Interviewer: The target is a bacterial RNA polymerase sigma-70 region 2 domain-containing protein.

Target sequence: MMKEELIAKYEPLVKATAKRYAGRGAEYEDLVQEGYLALLILNEKCTDKEWLTAFIARRLPGYVRTAAQRLRGLRRVTNFADFDTAADCVIDPSEIERRQLFEILEILRRKLRPGEFILARDAMDGWTQSDLASKYDISQQAVSARMKKIRAKLEPVFLNKN

Starting minibinder: SKILPGLKEKPMEDGERAFMSEDESLIVILDKNGDVVTAIINPVPEESIERVPGLEELGFYKDDNGNLYYEEDKKISLDKFEKVLEELLQ

Here is the predicted structure of the unmutated complex.
């Protein structure tokens, strides 16, 4: 199936799925784009095209939900990087919105230690510092200190004015 | 189940089974326990949707073209799903 035909056929499902998961920092339009990317991936993965619709229906919501969680956590990482209120000097939000979430997560994996990556990923998924303290059985002050270290490591990567 | 024996069937990953009508107007996927984890019902008239209260709470959602989808995270028994489907298709 041609890519344009694939997108046209499944656009209603992508939009309905995006609408279901939008909010709390995951913008509807970003989720639609994530859904189209997922559609292309799933079409390549599907070996039995007679069952393509079932394959997409089963897996597309998971891709969009995961993208929403990452976009929500990414907004918190962006806000975390701006924690000391120097918001416009840290990360250009349009650059983050243009990049695929997977590319950003790969940067985090390369720049952070495994324990730091897990905290950053959870923050991107919308976990508060209080929730993280409870989840990992450490003090909220310890979470805050670790988040400051994470922010310091991420500022050189995401401080891109222009 | 009186609905599924008339549908094409395909084994899926993790013990799931997919069922599909010849025209793709009904797609149902069961998990290994026989609960519905995915469904597409296409098309469903708006008046039929209005006849069945509580669809969103059960895990159904619709698109702009009248297609009805079932959300995997809610899980519904096949029996309950079939009752909802019968009400929608009266």
């Amino acid at each position: 199936m041609m890519k344009e035909e694939l997108i046209a056929k499944y656009e209603p499902l992508v939009k309905a799925t995006a609408k279901r998961y939008a909010g709390r920092g995951a913008e509807y339009e970003d989720l639609v784009q994530e859904g189209y990317l997922a559609l292309l991936i799933l079409n390549e993965k599907c070996t039995d095209k007679e069952w393509l619709t079932a394959f997409i229906a089963r897996r597309l919501p998971g891709y969009v939900r995961t993208a929403a969680q990452r976009l929500r956590g990414l907004r918190r990482v962006t806000n975390f990087a701006d924690f000391d209120t120097a918001a416009d000097c840290v990360i250009d939000p349009s650059e983050i919105e243009r990049r695929q979430l997977f590319e950003i997560l790969e940067i985090l994996r390369r720049k952070l230690r495994p324990g730091e990556f897990i905290l950053a990923r959870d923050a991107m998924d919308g976990w508060t510092q209080s929730d993280l303290a409870s989840k990992y059985d450490i003090s909220q002050q310890a979470v805050s200190a670790r988040m400051k270290k994470i922010r310091a490591k991420l500022e050189p990567v995401f401080l891109n004015k222009n | 189940s009186k609905i599924l024996p008339g549908l094409k069937e395909k084994p899926m990953e993790d013990g799931e089974r997919a069922f599909m009508s010849e025209d793709e107007s009904l797609i149902v996927i069961l998990d290994k326990n026989g609960d519905v984890v995915t469904a597409i019902i296409n098309p469903v008239p708006e008046e039929s949707i209005e006849r069945v209260p509580g669809l969103e709470e059960l895990g159904f959602y619709k698109d702009d073209n009248g297609n009805l989808y079932y959300e995997e995270d809610k899980k519904i028994s096949l029996d309950k799903f079939e009752k909802v489907l019968e009400e929608l298709l009266q």

All structures and binding outcomes here are predictions from modeled complexes, not measurements.

What would you expect from the binder replacements Thr38Ala and Glu71Phe?

Designer: Expect stronger binding, probably. Loop residue 71 trades its salt bridge with target Arg20 for a backbone hydrogen bond, and its new ring lies against target Pro61, Gly62 and Arg65. On a strand, Ala38 keeps target Arg58 but loses Ala57. The ring's added packing plausibly helps, though neither replacement is isolated. Both carry forward.

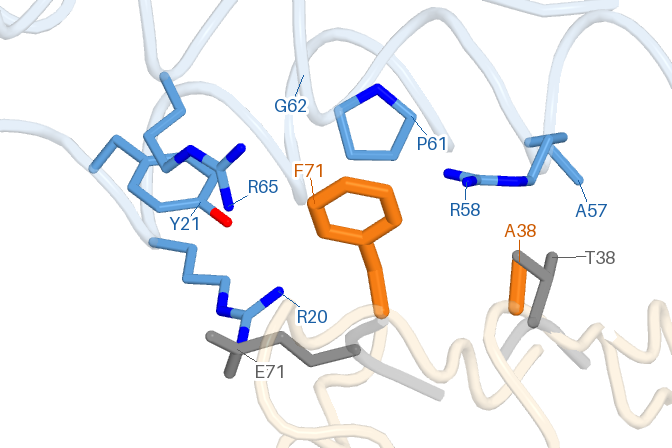
Glu71Phe and Thr38Ala near target Arg20, Arg58 and Pro61, with old side chains gray, new ones orange and target residues blue. Throughout, dashed lines are the polar contacts of just the one model drawn; the discussion ignores those that don't recur across predictions.

Interviewer: Rank Glu9Trp, Glu13Leu and Glu16Arg against the best design so far.

Designer: The best design so far is predicted to bind more strongly. Strand residues 13 and 16 lose their salt bridges, both to target Arg59 and the latter also to Arg58. Arg16 puts positive charge beside those arginines, so repulsion is a likely cause. Position 9 only grazes the target either way.

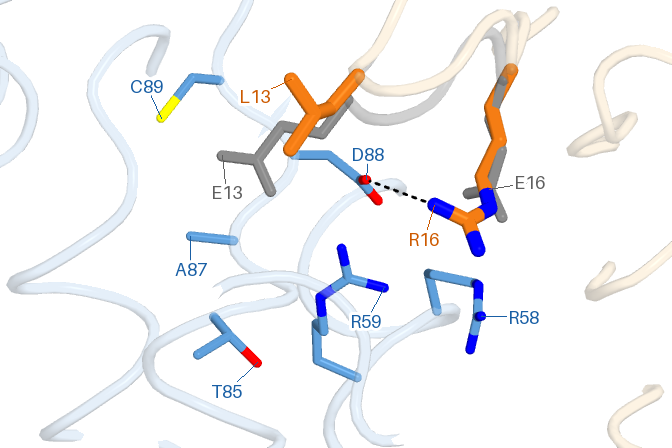
Glu16Arg and Glu13Leu with target Arg58 and Arg59, the old binder overlaid on the new pose.

Interviewer: Is binding worse or better with Lys10Tyr, Met20Trp and Asn65Glu?

Designer: Far worse, in the prediction. Strand residues 10 and 20 still rest on target Trp51, but tyrosine cannot supply lysine's salt bridge to target Asp48. The binder's Lys8 also slips off Trp51. Glu65, in a loop, gains contact with target Pro12, apparently too little to compensate.

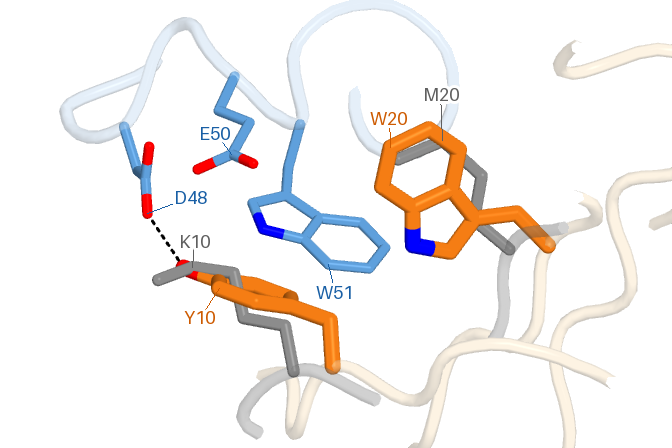
Lys10Tyr and Met20Trp with target Asp48, Glu50 and Trp51.

Interviewer: If we swap in Met20Ile and Asp63Leu, does the binder hold on any differently?

Designer: Not really; predicted binding is about the same. Ile20 keeps the hydrophobic contact with target Trp51, and strand residue 63 still meets target Pro12. The pose shifts, bringing binder Ile40 against target Leu13 while binder Tyr61 leaves target Ala16 and Thr17. Gains and losses may cancel, and the pair is not kept.

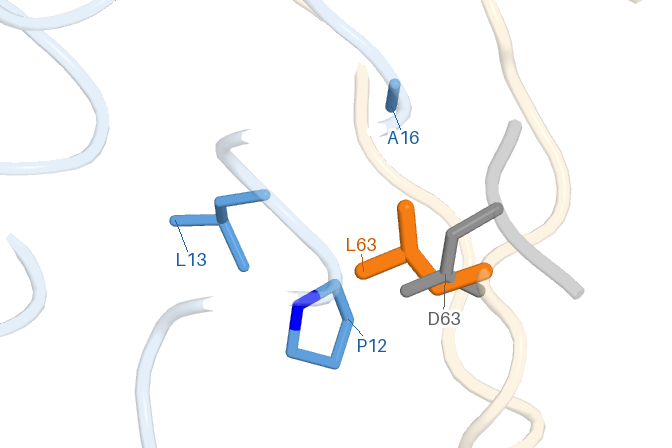
Asp63Leu with target Pro12, Leu13 and Ala16.

Interviewer: Will the target be bound less tightly after Asn33Asp, Tyr61Trp and Glu87Leu?

Designer: Yes, less tightly, as modeled. The binder's Tyr61, on a strand, lies across target Ala16, Thr17 and Arg20 and hydrogen-bonds to Thr17. Tryptophan, bulkier and lacking the hydroxyl, keeps only Arg20. Positions 33 and 87 make no lasting target contact, so I suspect the ring swap.

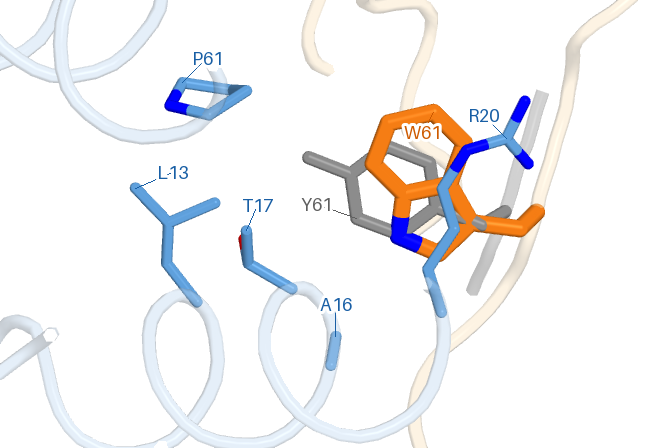
Tyr61Trp with target Ala16, Thr17 and Arg20.

Interviewer: What do Ile27Gly, Ile29Glu and Ile40Val do to binding?

Designer: They greatly weaken predicted binding, leaving no reliable pose. These strand isoleucines cover target Thr53, Ala54, Ala57 and Arg58. Removing one side chain, charging another and shortening the third probably dismantles a hydrophobic patch, and glycine may destabilize the sheet too.

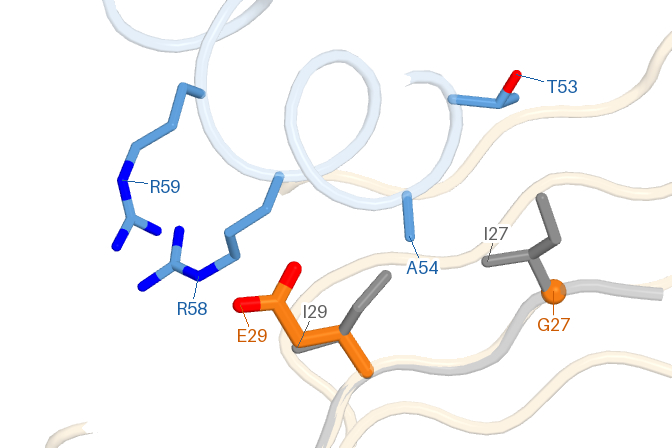
Ile29Glu and Ile27Gly with target Thr53, Ala54 and Arg58, the variant overlaid on the earlier pose.

Interviewer: What would you expect from Phe19Leu, Phe71Val and Asp73Lys?

Designer: Expect much weaker binding, likely. Val71 reaches only target Pro61, losing the ring's wider packing and the backbone hydrogen bond. In the same loop, Lys73 gives up a salt bridge with target Arg65 and sits near the like charge of target Arg20. Either could hurt. Position 19 remains at the edge of target Trp51, though it could affect the binder's fold.

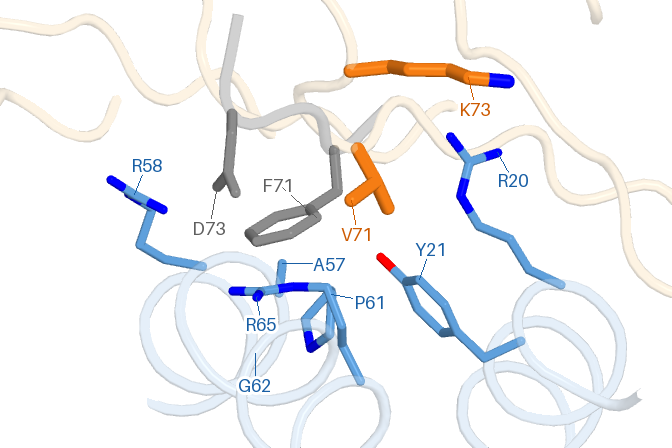
Phe71Val and Asp73Lys with target Arg20, Pro61 and Arg65.

Interviewer: Which binds more strongly, the best design so far or a variant with Met20Arg and Ile76Lys?

Designer: The best design so far, by prediction. The binder's new arginine keeps target Trp51 and adds a salt bridge to Glu50, while loop residue 76 stays off the target. But binder Phe71 loses its backbone hydrogen bond and some packing, which may outweigh the new bridge.

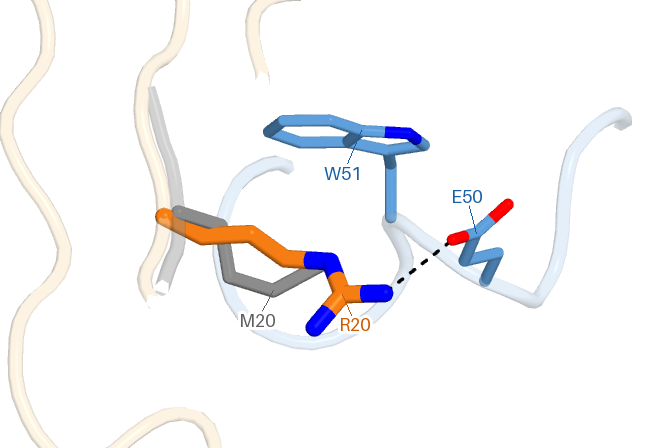
Met20Arg with target Glu50 and Trp51, the old binder overlaid on the new pose.

Interviewer: Is binding worse or better with Glu9Gln and Glu72Arg?

Designer: Neither; it is computed to be about unchanged, so we leave them out. Position 9 still just brushes target Trp51. Loop residue 72 loses its salt bridge to target Arg20, which suggests that bridge is dispensable.

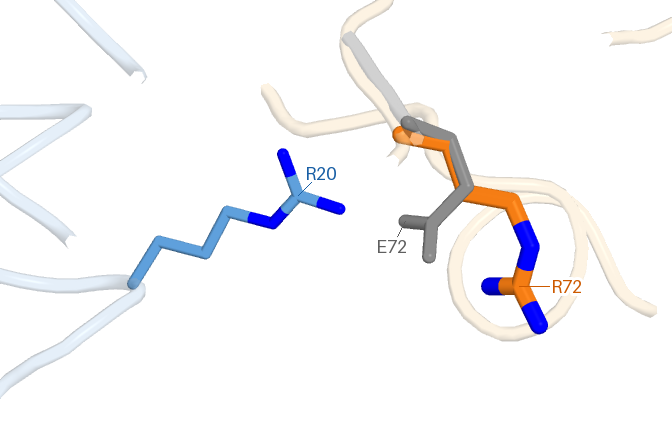
Glu72Arg with target Arg20.

Interviewer: With Asn42Ala, Pro53Lys and Glu72Asp, does the binder hold on any differently?

Designer: Yes, it is predicted to hold on better, and this becomes the best design so far. The shorter Asp72 preserves the bridge to target Arg20, and loop residues 42 and 53 have no persistent target contact. Binder Ile29 gains target Ala54, but it does so in some weaker variants too. The contacts don't explain this improvement.

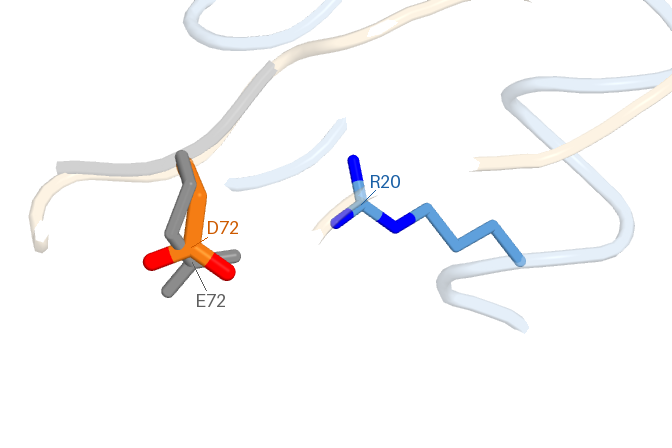
Glu72Asp with target Arg20, the old binder overlaid on the new pose.

Interviewer: Will the target be bound less tightly after Glu24Arg and Tyr61Gln?

Designer: Yes, the model has it bound less tightly. Gln61 keeps only target Ala16, losing Arg20 and the hydrogen bond to Thr17. Loop residue 24, previously marginal, now puts positive charge near target Lys9. Both could contribute, and the tryptophan result also hints that tyrosine's particular shape and hydroxyl suit position 61.

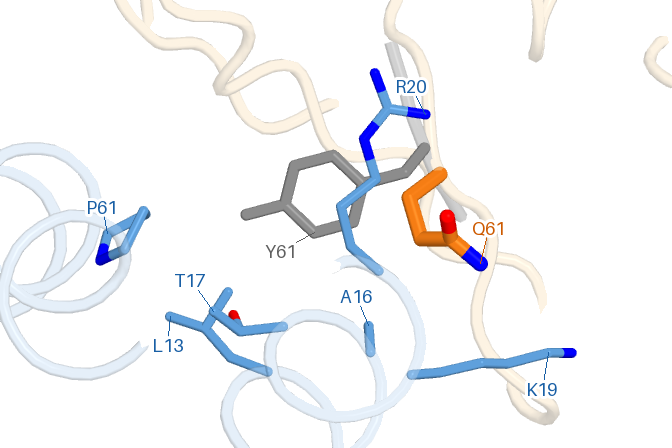
Tyr61Gln with target Ala16, Thr17 and Arg20.

Interviewer: What do Asp14Asn, Ala38Ile and Lys62Arg do to binding?

Designer: They weaken it sharply in the prediction. Ile38 touches target Ala57 as well as Arg58, but the pose shifts, and binder Val37 and Ile40 lose their contacts with those residues. The larger, branched side chain may act as a wedge. Position 14 stays clear of the target, and position 62 loses only a glancing contact.

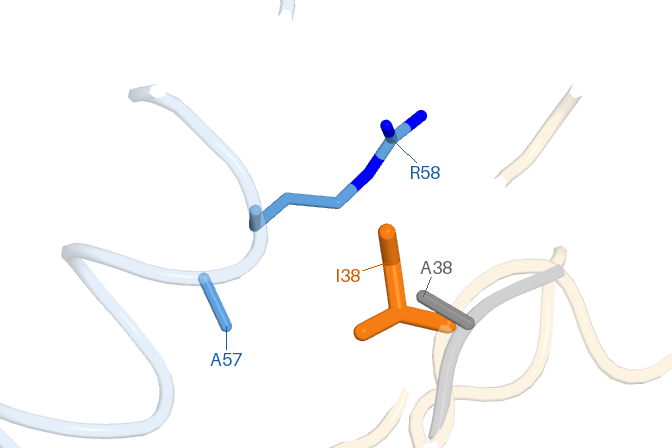
Ala38Ile with target Ala57 and Arg58, the old binder overlaid on the new pose.

Interviewer: What would you expect from Lys10Glu and Tyr69Arg?

Designer: Expect far weaker binding, probably. Glu10 still rests on target Trp51 but faces Asp48 with a like charge where there was a salt bridge. Strand residue 69 keeps target Leu13 and loses Ala16, placing a charge on a nonpolar patch. Both look unfavorable.

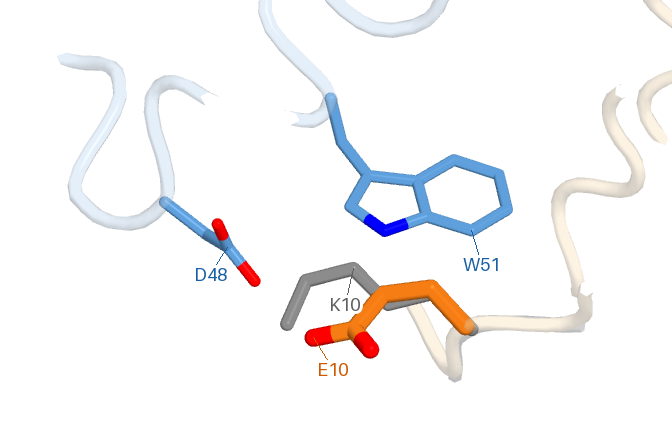
Lys10Glu with target Asp48 and Trp51.

Interviewer: Rank Lys10Leu with Gly59Tyr against the best design so far.

Designer: The best design so far is predicted to bind much more strongly. Leu10 keeps target Trp51 but loses Asp48. Loop residue 59 trades its backbone hydrogen bond to target Arg20 for packing there and on target Leu101, Leu105, Arg121 and Asp125. The pose shifts, and binder Tyr61 leaves target Ala16 and Thr17. The lost salt bridge and the added bulk may both matter.

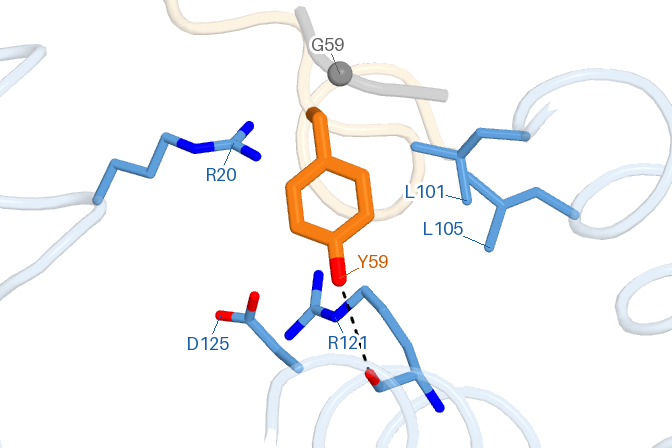
Gly59Tyr with target Arg20, Leu101 and Leu105, the old binder overlaid on the new pose.

Interviewer: Is binding worse or better with Asp14Asn and Asp73Ser?

Designer: Neither; the predictions are about level, and the pair is not adopted. Ser73 gives up the salt bridge and only skims target Arg65, so that bridge seems optional. Asn14 again makes no lasting contact, and its being tolerated here points toward position 38 or 62 for the earlier drop.

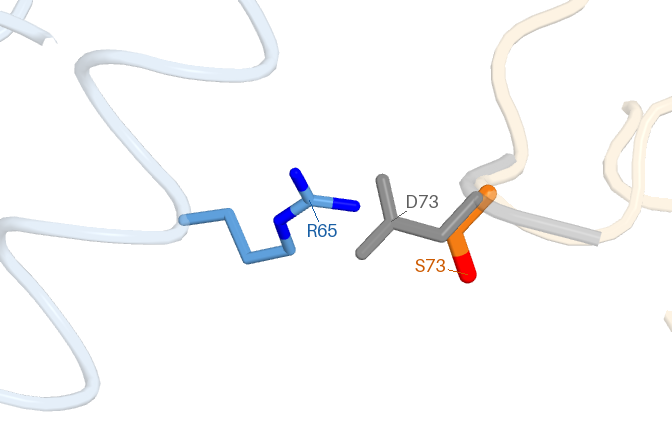
Asp73Ser with target Arg65.

Interviewer: If we swap in Glu13Gly and Phe71Tyr, does the binder hold on differently?

Designer: Not really; modeled binding holds steady, so we keep the best design so far. Tyr71 reproduces the packing on target Pro61 and Gly62 and the backbone hydrogen bond to Arg20, suggesting either ring serves. Gly13 loses the bridge to target Arg59 at no evident cost, which makes Glu16Arg the likelier cause when positions 13 and 16 change together.

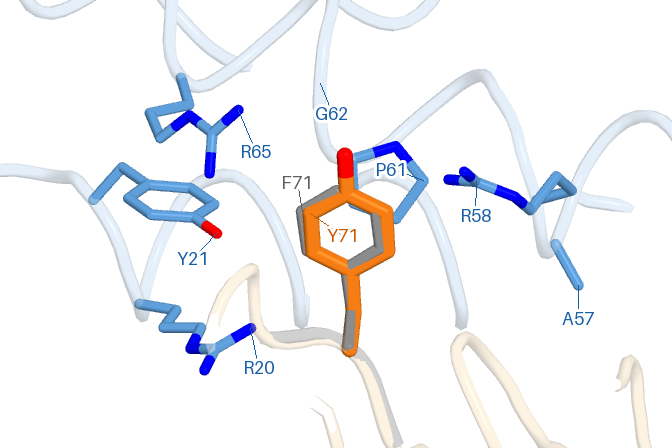
Phe71Tyr with target Arg20, Pro61 and Gly62.

Interviewer: Will the target be bound less tightly after Ala38Thr, Glu47Asp and Phe71Lys?

Designer: Yes, less tightly, by prediction. Lys71 keeps target Pro61 but loses Gly62 and the backbone hydrogen bond, and brings positive charge near target Arg58. Thr38 regains target Ala57, while helix residue 47 stays off the interface. Positions 38 and 71 again change together, so their effects remain entangled.

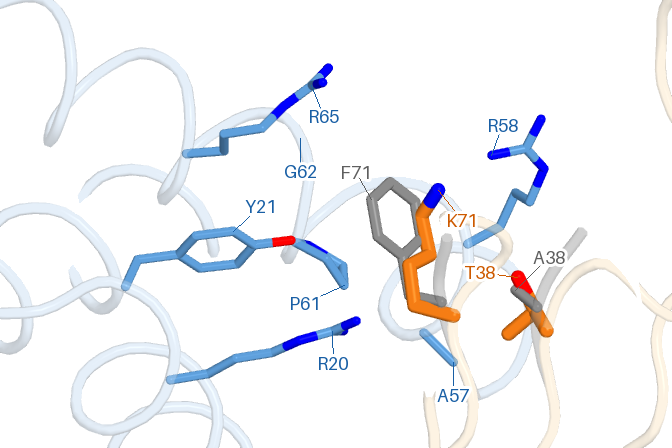
Phe71Lys and Ala38Thr with target Ala57, Arg58 and Pro61.

Interviewer: Which design is best overall?

Designer: The one carrying Thr38Ala, Asn42Ala, Pro53Lys, Glu71Phe and Glu72Asp. It has a confidently modeled interface and is predicted to bind far better than the start.

Final sequence: SKILPGLKEKPMEDGERAFMSEDESLIVILDKNGDVVAAIIAPVPEESIERVKGLEELGFYKDDNGNLYYFDDKKISLDKFEKVLEELLQ

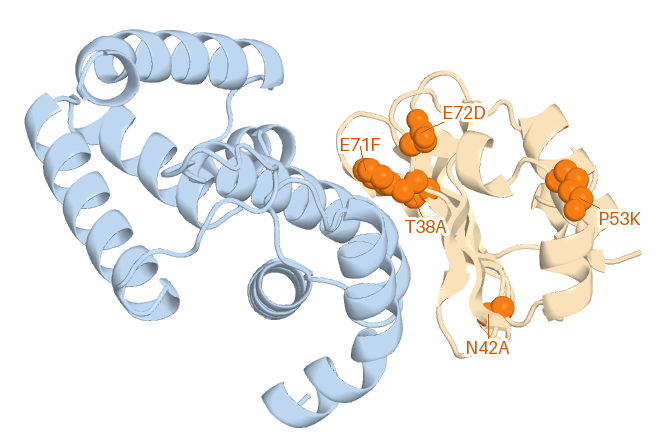
The final complex, with the target pale blue, the binder pale orange and side chains that differ from the start as orange spheres.

Interviewer: What does this target want from a binder?

Designer: The predictions favor a largely hydrophobic sheet against its helices, edged with complementary charges, though these lessons are inferred from grouped replacements. On the binder, keep lysine at 10, spanning target Asp48 and Trp51; every variant without it is predicted to bind far worse. Keep isoleucines at 27, 29 and 40 over target Thr53, Ala54 and Ala57, and methionine or isoleucine at 20 against Trp51.

Tyrosines at binder positions 61 and 69 suit the target's Leu13 to Arg20 stretch, and phenylalanine or tyrosine at 71 suits target Pro61 and Gly62. An acid at binder position 16 complements target Arg58, whereas the salt bridges from 13, 72 and 73 each look expendable.

The predictions also favor small residues at 38 and 59, where bulk accompanies a displaced pose. Avoid that bulk, negative charge facing target Asp48, and positive charge beside target Arg58 and Arg59.